How does a binder grip a surface where oily side chains lie next to charged ones? This site on small ribosomal subunit protein uS19 offers two phenylalanines and a methionine, with acidic and amide groups nearby. A nanobody that covers it displaces water from both kinds of group, which is generally welcome for the oily ones and costly for polar ones left without a partner.

Target sequence: MARSLKKGPFVDHHLQKKVDVQNKEGTKKPIKTWSRRSMITPDMVGHTFEVHNGRKHLTVFVTDNMVGHRLGEFSPTRTFKGHPIKK

Starting nanobody: QVQLQESGGGLVQAGGSLRLSCAGSGRLSSFLAMAWFRQAPGKEREFVSSINLEDGSTVYRDSVKGRFTIARDNAANAVYLQMNSLKPEDTAVYYCAAIDRSTKQTYWGQGTQVTVSS

Predicted structure:
Amino acid sequence: MARSLKKGPFVDHHLQKKVDVQNKEGTKKPIKTWSRRSMITPDMVGHTFEVHNGRKHLTVFVTDNMVGHRLGEFSPTRTFKGHPIKK
Amino acid sequence: QVQLQESGGGLVQAGGSLRLSCAGSGRLSSFLAMAWFRQAPGKEREFVSSINLEDGSTVYRDSVKGRFTIARDNAANAVYLQMNSLKPEDTAVYYCAAIDRSTKQTYWGQGTQVTVSS
Repeated sequence: MARSLKKGPFVDHHLQKKVDVQNKEGTKKPIKTWSRRSMITPDMVGHTFEVHNGRKHLTVFVTDNMVGHRLGEFSPTRTFKGHPIKK
Repeated sequence: QVQLQESGGGLVQAGGSLRLSCAGSGRLSSFLAMAWFRQAPGKEREFVSSINLEDGSTVYRDSVKGRFTIARDNAANAVYLQMNSLKPEDTAVYYCAAIDRSTKQTYWGQGTQVTVSS
């Protein structure tokens, strides 16, 4: 059966490569990224990302109930008072 | 604003046990998940364990599987990390983290020191 493959999940390949390296080494250092649209995959569980929200990078740790969502969903622009101090 | 408080850290001999606890300023039902991270001097913060607060499923870093257990304590409105068979390489500041359900933002505690002597 021939089907279009464009429905596959998007994952930035530079991001995926960093995850693969860390999983192989057993290290989970924060991974800085601008790729808000990348899907969260099972191999990202337990990793920490610094995901840009349009103004700054917010720290996001990934759990299994986030799989299938996009990273940007967890790096919102604003969540409470105490405006970030950005020069 | 979510505030997390870790407790239970300290000094223990190799082979010993400690239980860490993390309580938030709100109820656990306000979180999607909670996790423990650790950071040794001069190293990056690393994942230790997490619990999905919706279904209770858990994840562990390979080096702690079979020795550490993460679980929720509904009576205490807290999540704990039972650490058994401790090794000197487990020495670190342990941080609690939580993902707020409504904001989807990750919040971090201040950390508690665990020191395992040989």

Structures and binding changes alike come from a computer model's assessment of each variant, not from measurement. Numbering runs sequentially along each chain and follows no antibody scheme. Each mutant is built on the parent, the best design so far, and residues belong to the binder unless marked as the target's.

What does Ala97→Gly + Lys104→Val + Thr106→Asn do? All three sit in CDR3, the third binding loop. Ala97 and Thr106 rest on target Phe61, while Lys104 lies against target Glu73 and Phe74, forming a salt bridge with the glutamate.

Result: The mutant is predicted to destabilize the complex greatly, and no reliable binding arrangement emerges. Losing the salt bridge while thinning the nonpolar cover of target Phe61 may be responsible.

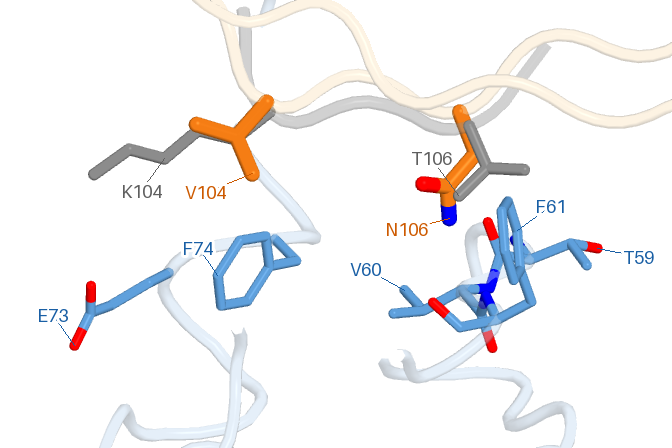
Thr106→Asn and Lys104→Val are overlaid on the parent's pose near target Phe61, Glu73 and Phe74, with old side chains gray, new ones orange and target residues blue. Dashes in these pictures mark polar contacts in a single prediction; the text goes by what most predictions agree on, which may be fewer bonds.

How does Asn52→Ser + Thr103→Tyr + Lys104→Val fare? Asn52 in CDR2 hydrogen-bonds to target Asp64 and Asn65, Thr103 grazes target Pro76 and Thr79, and Lys104 pairs with target Glu73.

Result: It is computed to be highly unfavorable, with the nanobody's placement uncertain. Serine may be too short to keep both hydrogen bonds, and valine cannot form a salt bridge.

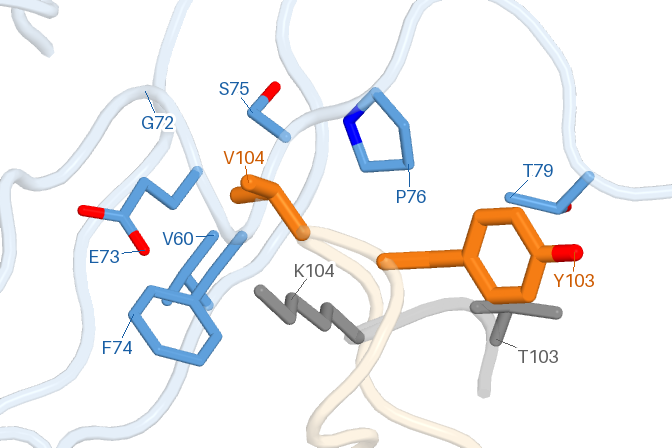
Lys104→Val and Thr103→Tyr are overlaid on the parent's pose near target Glu73, Phe74, Pro76 and Thr79.

What follows from Met34→Ala + Thr106→Ile? Met34 in CDR1 only brushes target Phe61, the strand residue against which Thr106 sits.

Result: The pair is predicted to stabilize the complex greatly and becomes the parent. Ile106 lies against target Val60, while Ala34 remains marginal. Phe37, Ser50 and Val59 gain contacts with target Thr59, Phe61 and Gly46, respectively, as Phe47 loses target Lys28 and Ala97 eases off target Phe61. Exchanging a hydroxyl for more hydrocarbon plausibly suits this strand, though Ala34 may also help the binder settle.

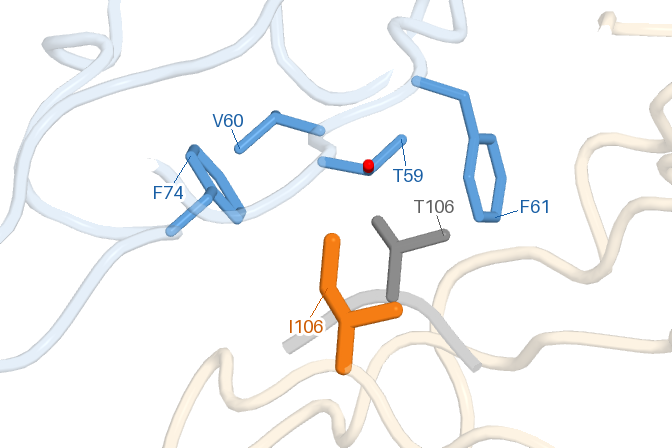
Thr106→Ile is shown with target Thr59, Val60, Phe61 and Phe74.

What about Ala35→Leu + Ala97→Pro? Ala35 in CDR1 sits against target Phe61, which Ala97 now scarcely reaches.

Result: The calculation strongly disfavors this mutant and finds no dependable fit. Leucine may crowd the target's ring, and proline may distort the backbone at the base of CDR3.

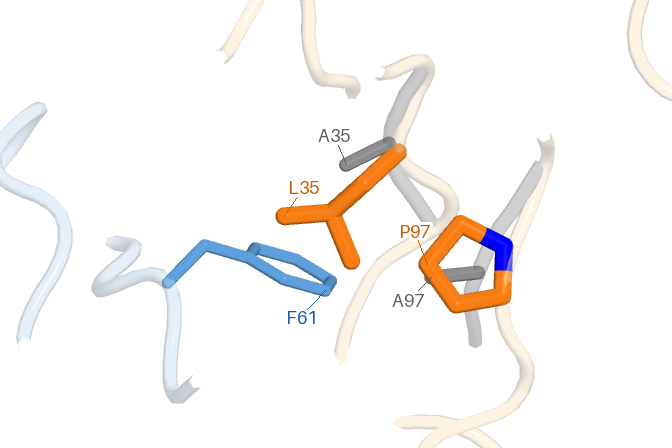
Ala35→Leu and Ala97→Pro are overlaid on the parent's pose beside target Phe61.

What is the effect of Leu32→Trp + Val59→Pro + Ala97→Arg? The backbone of Leu32 in CDR1 hydrogen-bonds to target Asn65, Val59 in CDR2 touches target Gly46, and Ala97 grazes target Phe61.

Result: It is predicted to be severely deleterious. There are no trustworthy contacts to explain why, although added bulk, a charge near the target's ring and a constrained backbone are all candidates.

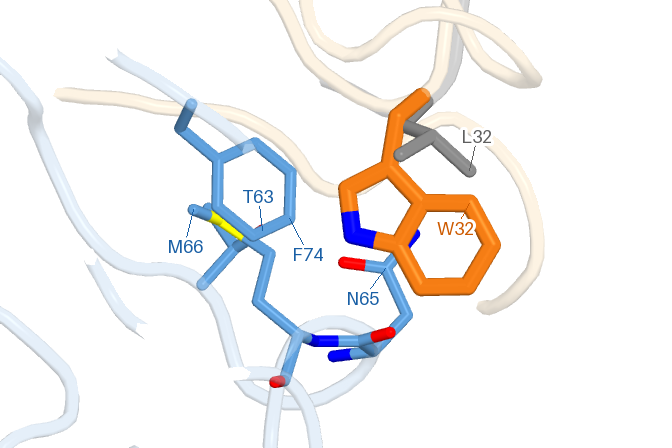
Leu32→Trp is overlaid on the parent's pose near target Thr63, Asn65, Met66 and Phe74.

How does Ala34→Gly + Ile99→Ser compare? Ala34 hardly meets the target, whereas Ile99 in CDR3 nestles among target Phe61, Met66 and Phe74.

Result: A large destabilization is predicted, with no settled pose. Small, polar serine probably covers this oily cluster poorly, and glycine may loosen CDR1.

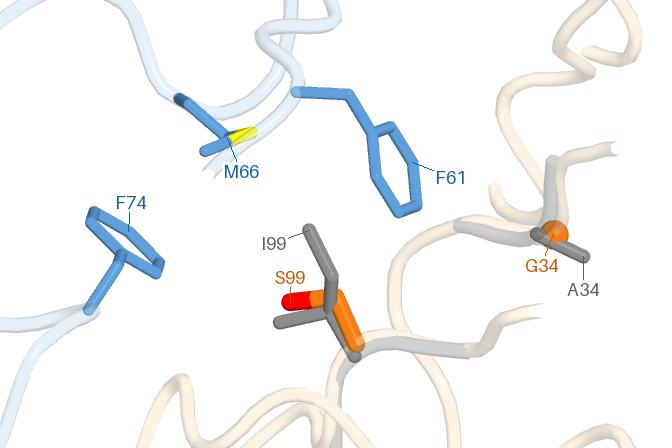
Ile99→Ser and Ala34→Gly are overlaid on the parent's pose near target Phe61, Met66 and Phe74.

What happens with Glu54→Asp + Ile99→Tyr? Glu54 in CDR2 touches and hydrogen-bonds to target Asn65, and Ile99 contacts the same oily cluster.

Result: This pair is computed to be very unfavorable, and its contacts are unresolved. Tyrosine may be too large for the space that isoleucine occupies, but its effect cannot be separated from that of the shorter acid.

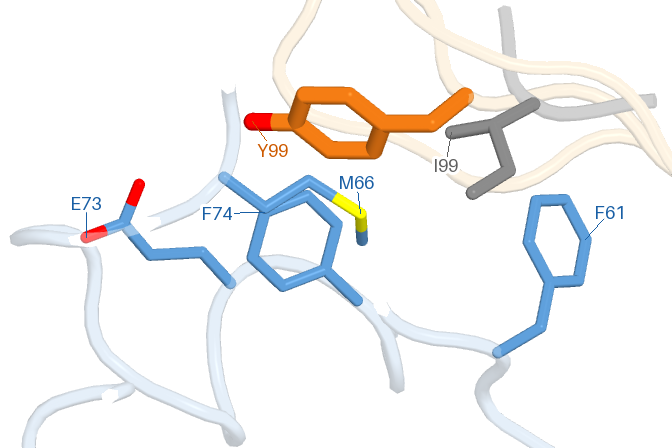
Ile99→Tyr is shown with target Phe61, Met66, Glu73 and Phe74.

What does Asp100→Leu + Lys104→Phe do? Asp100 in CDR3 has no steady partner on the target, and Lys104 lies along target Glu73 and Phe74.

Result: The calculation favors the mutant, and both replacements are carried forward. Phe104 keeps those two neighbors and adds target His69, while Leu100 still makes no steady contact. The ring's broad face likely more than compensates for the lost charge, although an indirect contribution from Leu100 is possible.

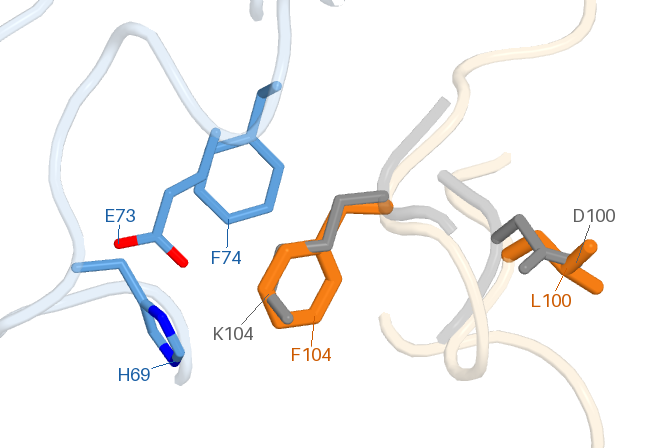
Lys104→Phe and Asp100→Leu are shown with target His69, Glu73 and Phe74.

How does Ile99→Gln + Ile106→Thr fare? Ile99 contacts target Phe61, Met66 and Phe74, and Ile106 rests on target Val60.

Result: It is predicted to destabilize the complex severely, leaving no credible arrangement. Both replacements bring polar groups to nonpolar contacts, where they probably shed water for little return.

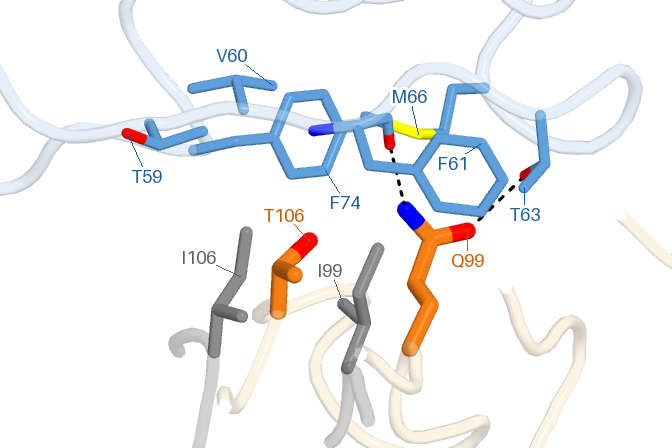
Ile99→Gln and Ile106→Thr are shown with target Val60, Phe61, Met66 and Phe74.

What about Glu54→Asp + Val59→Gln + Ile99→Pro? Glu54 bonds to target Asn65, Val59 touches target Gly46, and Ile99 spans target Phe61, Met66 and Phe74.

Result: The trio is predicted to be beneficial and becomes the parent. Asp54 and Gln59 keep their predecessors' contacts, and Pro99 holds both target phenylalanines but gives up the methionine. Leu32 now reaches target Phe74, and Gln105 meets target Pro76. Proline may fix CDR3 in a useful shape while remaining nonpolar, but the gain belongs to the three together.

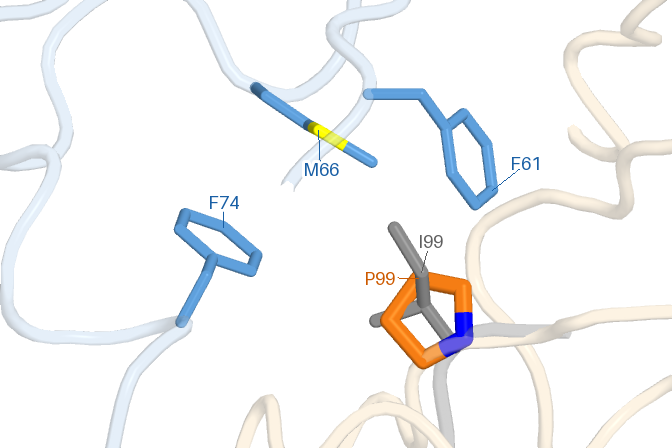
Ile99→Pro is shown with target Phe61, Met66 and Phe74.

What follows from Asp55→Thr + Gln59→Thr + Phe104→Gln? Asp55 in CDR2 sits near the like charge of target Asp64, Gln59 touches target Gly46, and Phe104 covers target His69, Glu73 and Phe74.

Result: The calculation heavily disfavors it and cannot place the binder with confidence. Any relief of charge repulsion appears to be outweighed, perhaps by the loss of the aromatic ring.

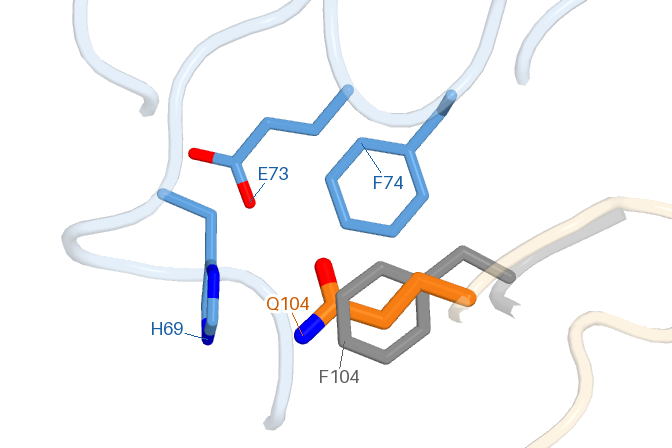
Phe104→Gln is shown with target His69, Glu73 and Phe74.

What is the effect of Leu53→Arg + Phe104→Ile? Leu53 in CDR2 only skims target Asn65, while Phe104 lies against target His69, Glu73 and Phe74.

Result: The combination is computed to be strongly unfavorable, with no clear binding mode. Branched isoleucine may be a poor substitute for a flat ring despite being nonpolar, and the new arginine could also interfere.

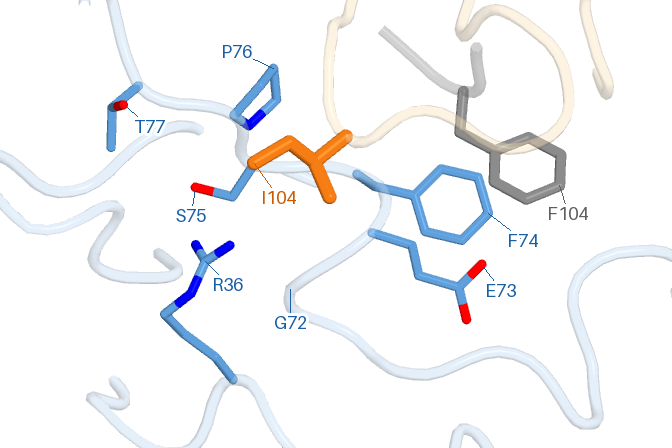
Phe104→Ile is overlaid on the parent's pose near target Arg36, Glu73, Phe74 and Pro76.

How does Ser50→Asp + Phe104→His compare? Ser50 in CDR2 touches target Phe61, and Phe104 meets target His69, Glu73 and Phe74.

Result: These replacements are predicted to be highly deleterious, and the pose is uncertain. A carboxylate against target Phe61 is probably costly, and histidine offers a smaller, more polar ring than phenylalanine.

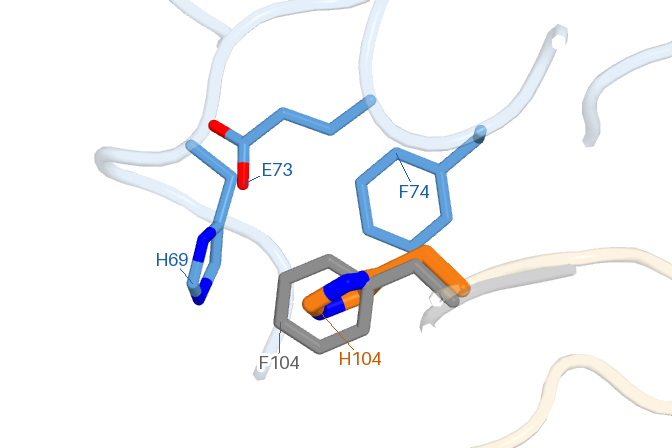
Phe104→His is overlaid on the parent's pose near target His69, Glu73 and Phe74.

What happens with Leu32→Lys + Ala34→Met + Pro99→Ile? Leu32 touches target Phe74 and bonds through its backbone to target Asn65. Ala34 grazes target Phe61, and Pro99 contacts both rings.

Result: The mutant is predicted to destabilize the complex greatly, with no reliable placement. Methionine and isoleucine both occur in earlier parents, so suspicion falls on lysine's charge beside target Phe74, though undoing two retained replacements may cost as well.

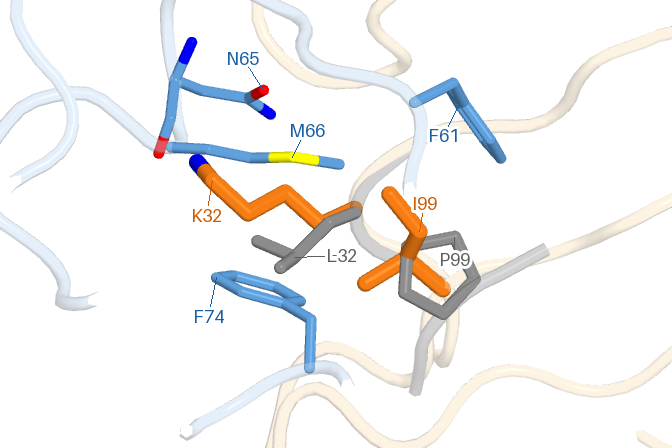
Leu32→Lys and Pro99→Ile are overlaid on the parent's pose near target Phe61, Asn65, Met66 and Phe74.

What does Ala97→Val + Thr103→Tyr + Phe104→Val do? Ala97 and Thr103 lightly touch target Phe61 and Glu73, respectively, and Phe104 covers target His69, Glu73 and Phe74.

Result: It is strongly disfavored by the calculation, which yields no dependable contacts. Valine probably cannot span the surface that Phe104 covers, and the two enlarged side chains may add strain.

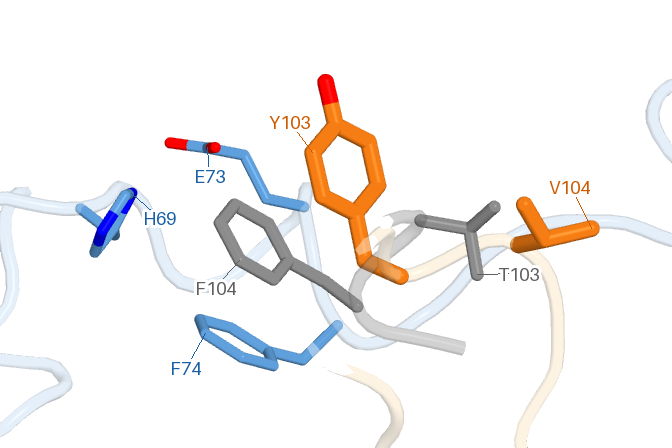
Thr103→Tyr and Phe104→Val are overlaid on the parent's pose near target His69, Glu73 and Phe74.

How does Asp54→Thr + Pro99→Gly fare? Asp54 hydrogen-bonds to target Asn65, and Pro99 sits against target Phe61 and Phe74.

Result: The pair is computed to be very unfavorable, and its geometry is unresolved. Glycine removes both the nonpolar ring and its restraint on the loop, a likely cost, while threonine may not reproduce the acid's hydrogen bond.

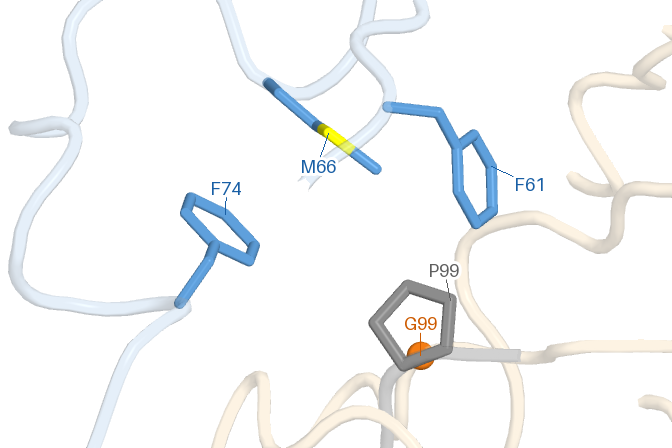
Pro99→Gly is overlaid on the parent's pose near target Phe61, Met66 and Phe74.

What about Asp54→Leu + Thr103→Ser? Asp54 lies against and bonds to target Asn65, whereas Thr103 hardly reaches target Glu73.

Result: A severely deleterious effect is predicted, without a convincing pose. Leucine's side chain cannot hydrogen-bond, making it a likelier cause than the conservative replacement at the edge of the interface.

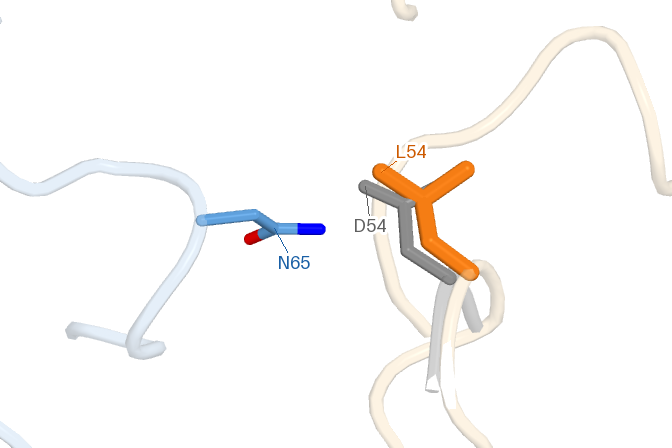
Asp54→Leu is shown with target Asn65.

What follows from Phe104→Lys + Ile106→Thr? This restores two starting residues, where Phe104 contacts target His69, Glu73 and Phe74 and Ile106 contacts target Val60.

Result: The reversal is predicted to destabilize the complex greatly. Lys104 keeps target Glu73 and Phe74 but misses target His69, and Thr106 only skims target Thr59 and Phe61. Pro99 also loses target Phe74, and Gln105 loses target Pro76, suggesting that the two nonpolar side chains together help seat the rest of CDR3.

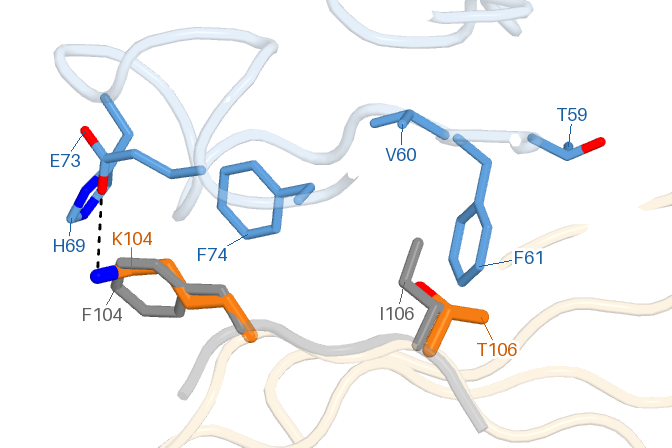
Phe104→Lys and Ile106→Thr are shown with target Val60, Phe61, His69, Glu73 and Phe74.

What is the effect of Ser50→Thr + Ile51→Leu? In CDR2, Ser50 rests on target Phe61 and Ile51 brushes target Thr63.

Result: The mutant is computed to be unfavorable, so the parent stays. Thr50 touches target Phe61 and Thr63, Leu51 remains marginal, and Ile106 gains target Phe61. These added contacts do not explain the decline.

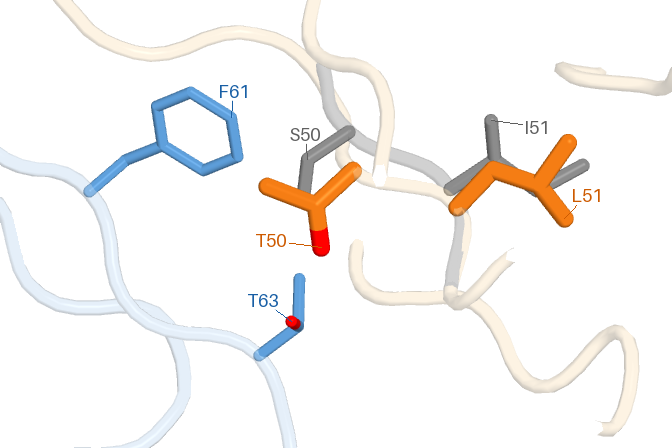
Ser50→Thr and Ile51→Leu are shown with target Phe61 and Thr63.

Which design comes out best? It carries Met34→Ala + Glu54→Asp + Val59→Gln + Ile99→Pro + Asp100→Leu + Lys104→Phe + Thr106→Ile. Its interface is modelled with confidence, and it is predicted to form a far more stable complex than the starting nanobody.

Final sequence: QVQLQESGGGLVQAGGSLRLSCAGSGRLSSFLAAAWFRQAPGKEREFVSSINLDDGSTQYRDSVKGRFTIARDNAANAVYLQMNSLKPEDTAVYYCAAPLRSTFQIYWGQGTQVTVSS

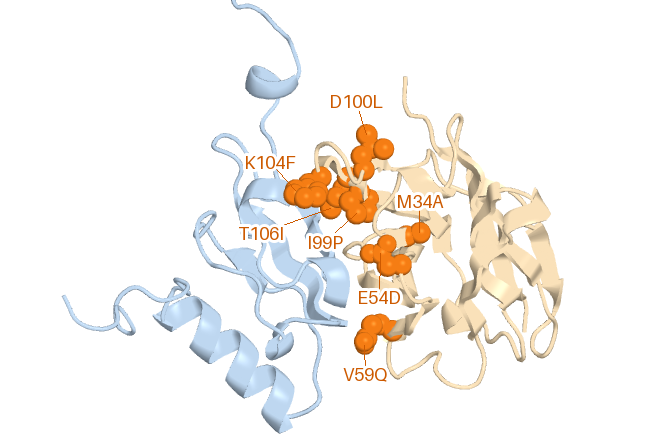
The whole final complex is shown with the target pale blue, the binder pale orange and side chains that differ from the start as orange spheres.

What does this target want from a binder? Every mutant combines replacements, so preferences at single positions are inferences. The predictions favor a close-fitting, nonpolar CDR3: phenylalanine at 104 against target His69, Glu73 and Phe74, isoleucine at 106 on target Val60, and compact proline at 99 against target Phe61 and Phe74. Small Ala33, Ala35 and Ser50 join framework Phe37 and Phe47 around target Phe61, while Leu32 helps cover target Phe74. At the polar edge, the favored design keeps hydrogen-bonding side chains, with Asn52 meeting target Asp64 and Asn65 and an acid at 54 meeting target Asn65.

The predictions disfavor combinations that put charge at 32 or 50, enlarge 35 or 50, replace Ala97, or remove the acid at 54. They also go against those with glycine, polar or bulky residues at 99, polar residues at 106, or an aliphatic or polar substitute for Phe104.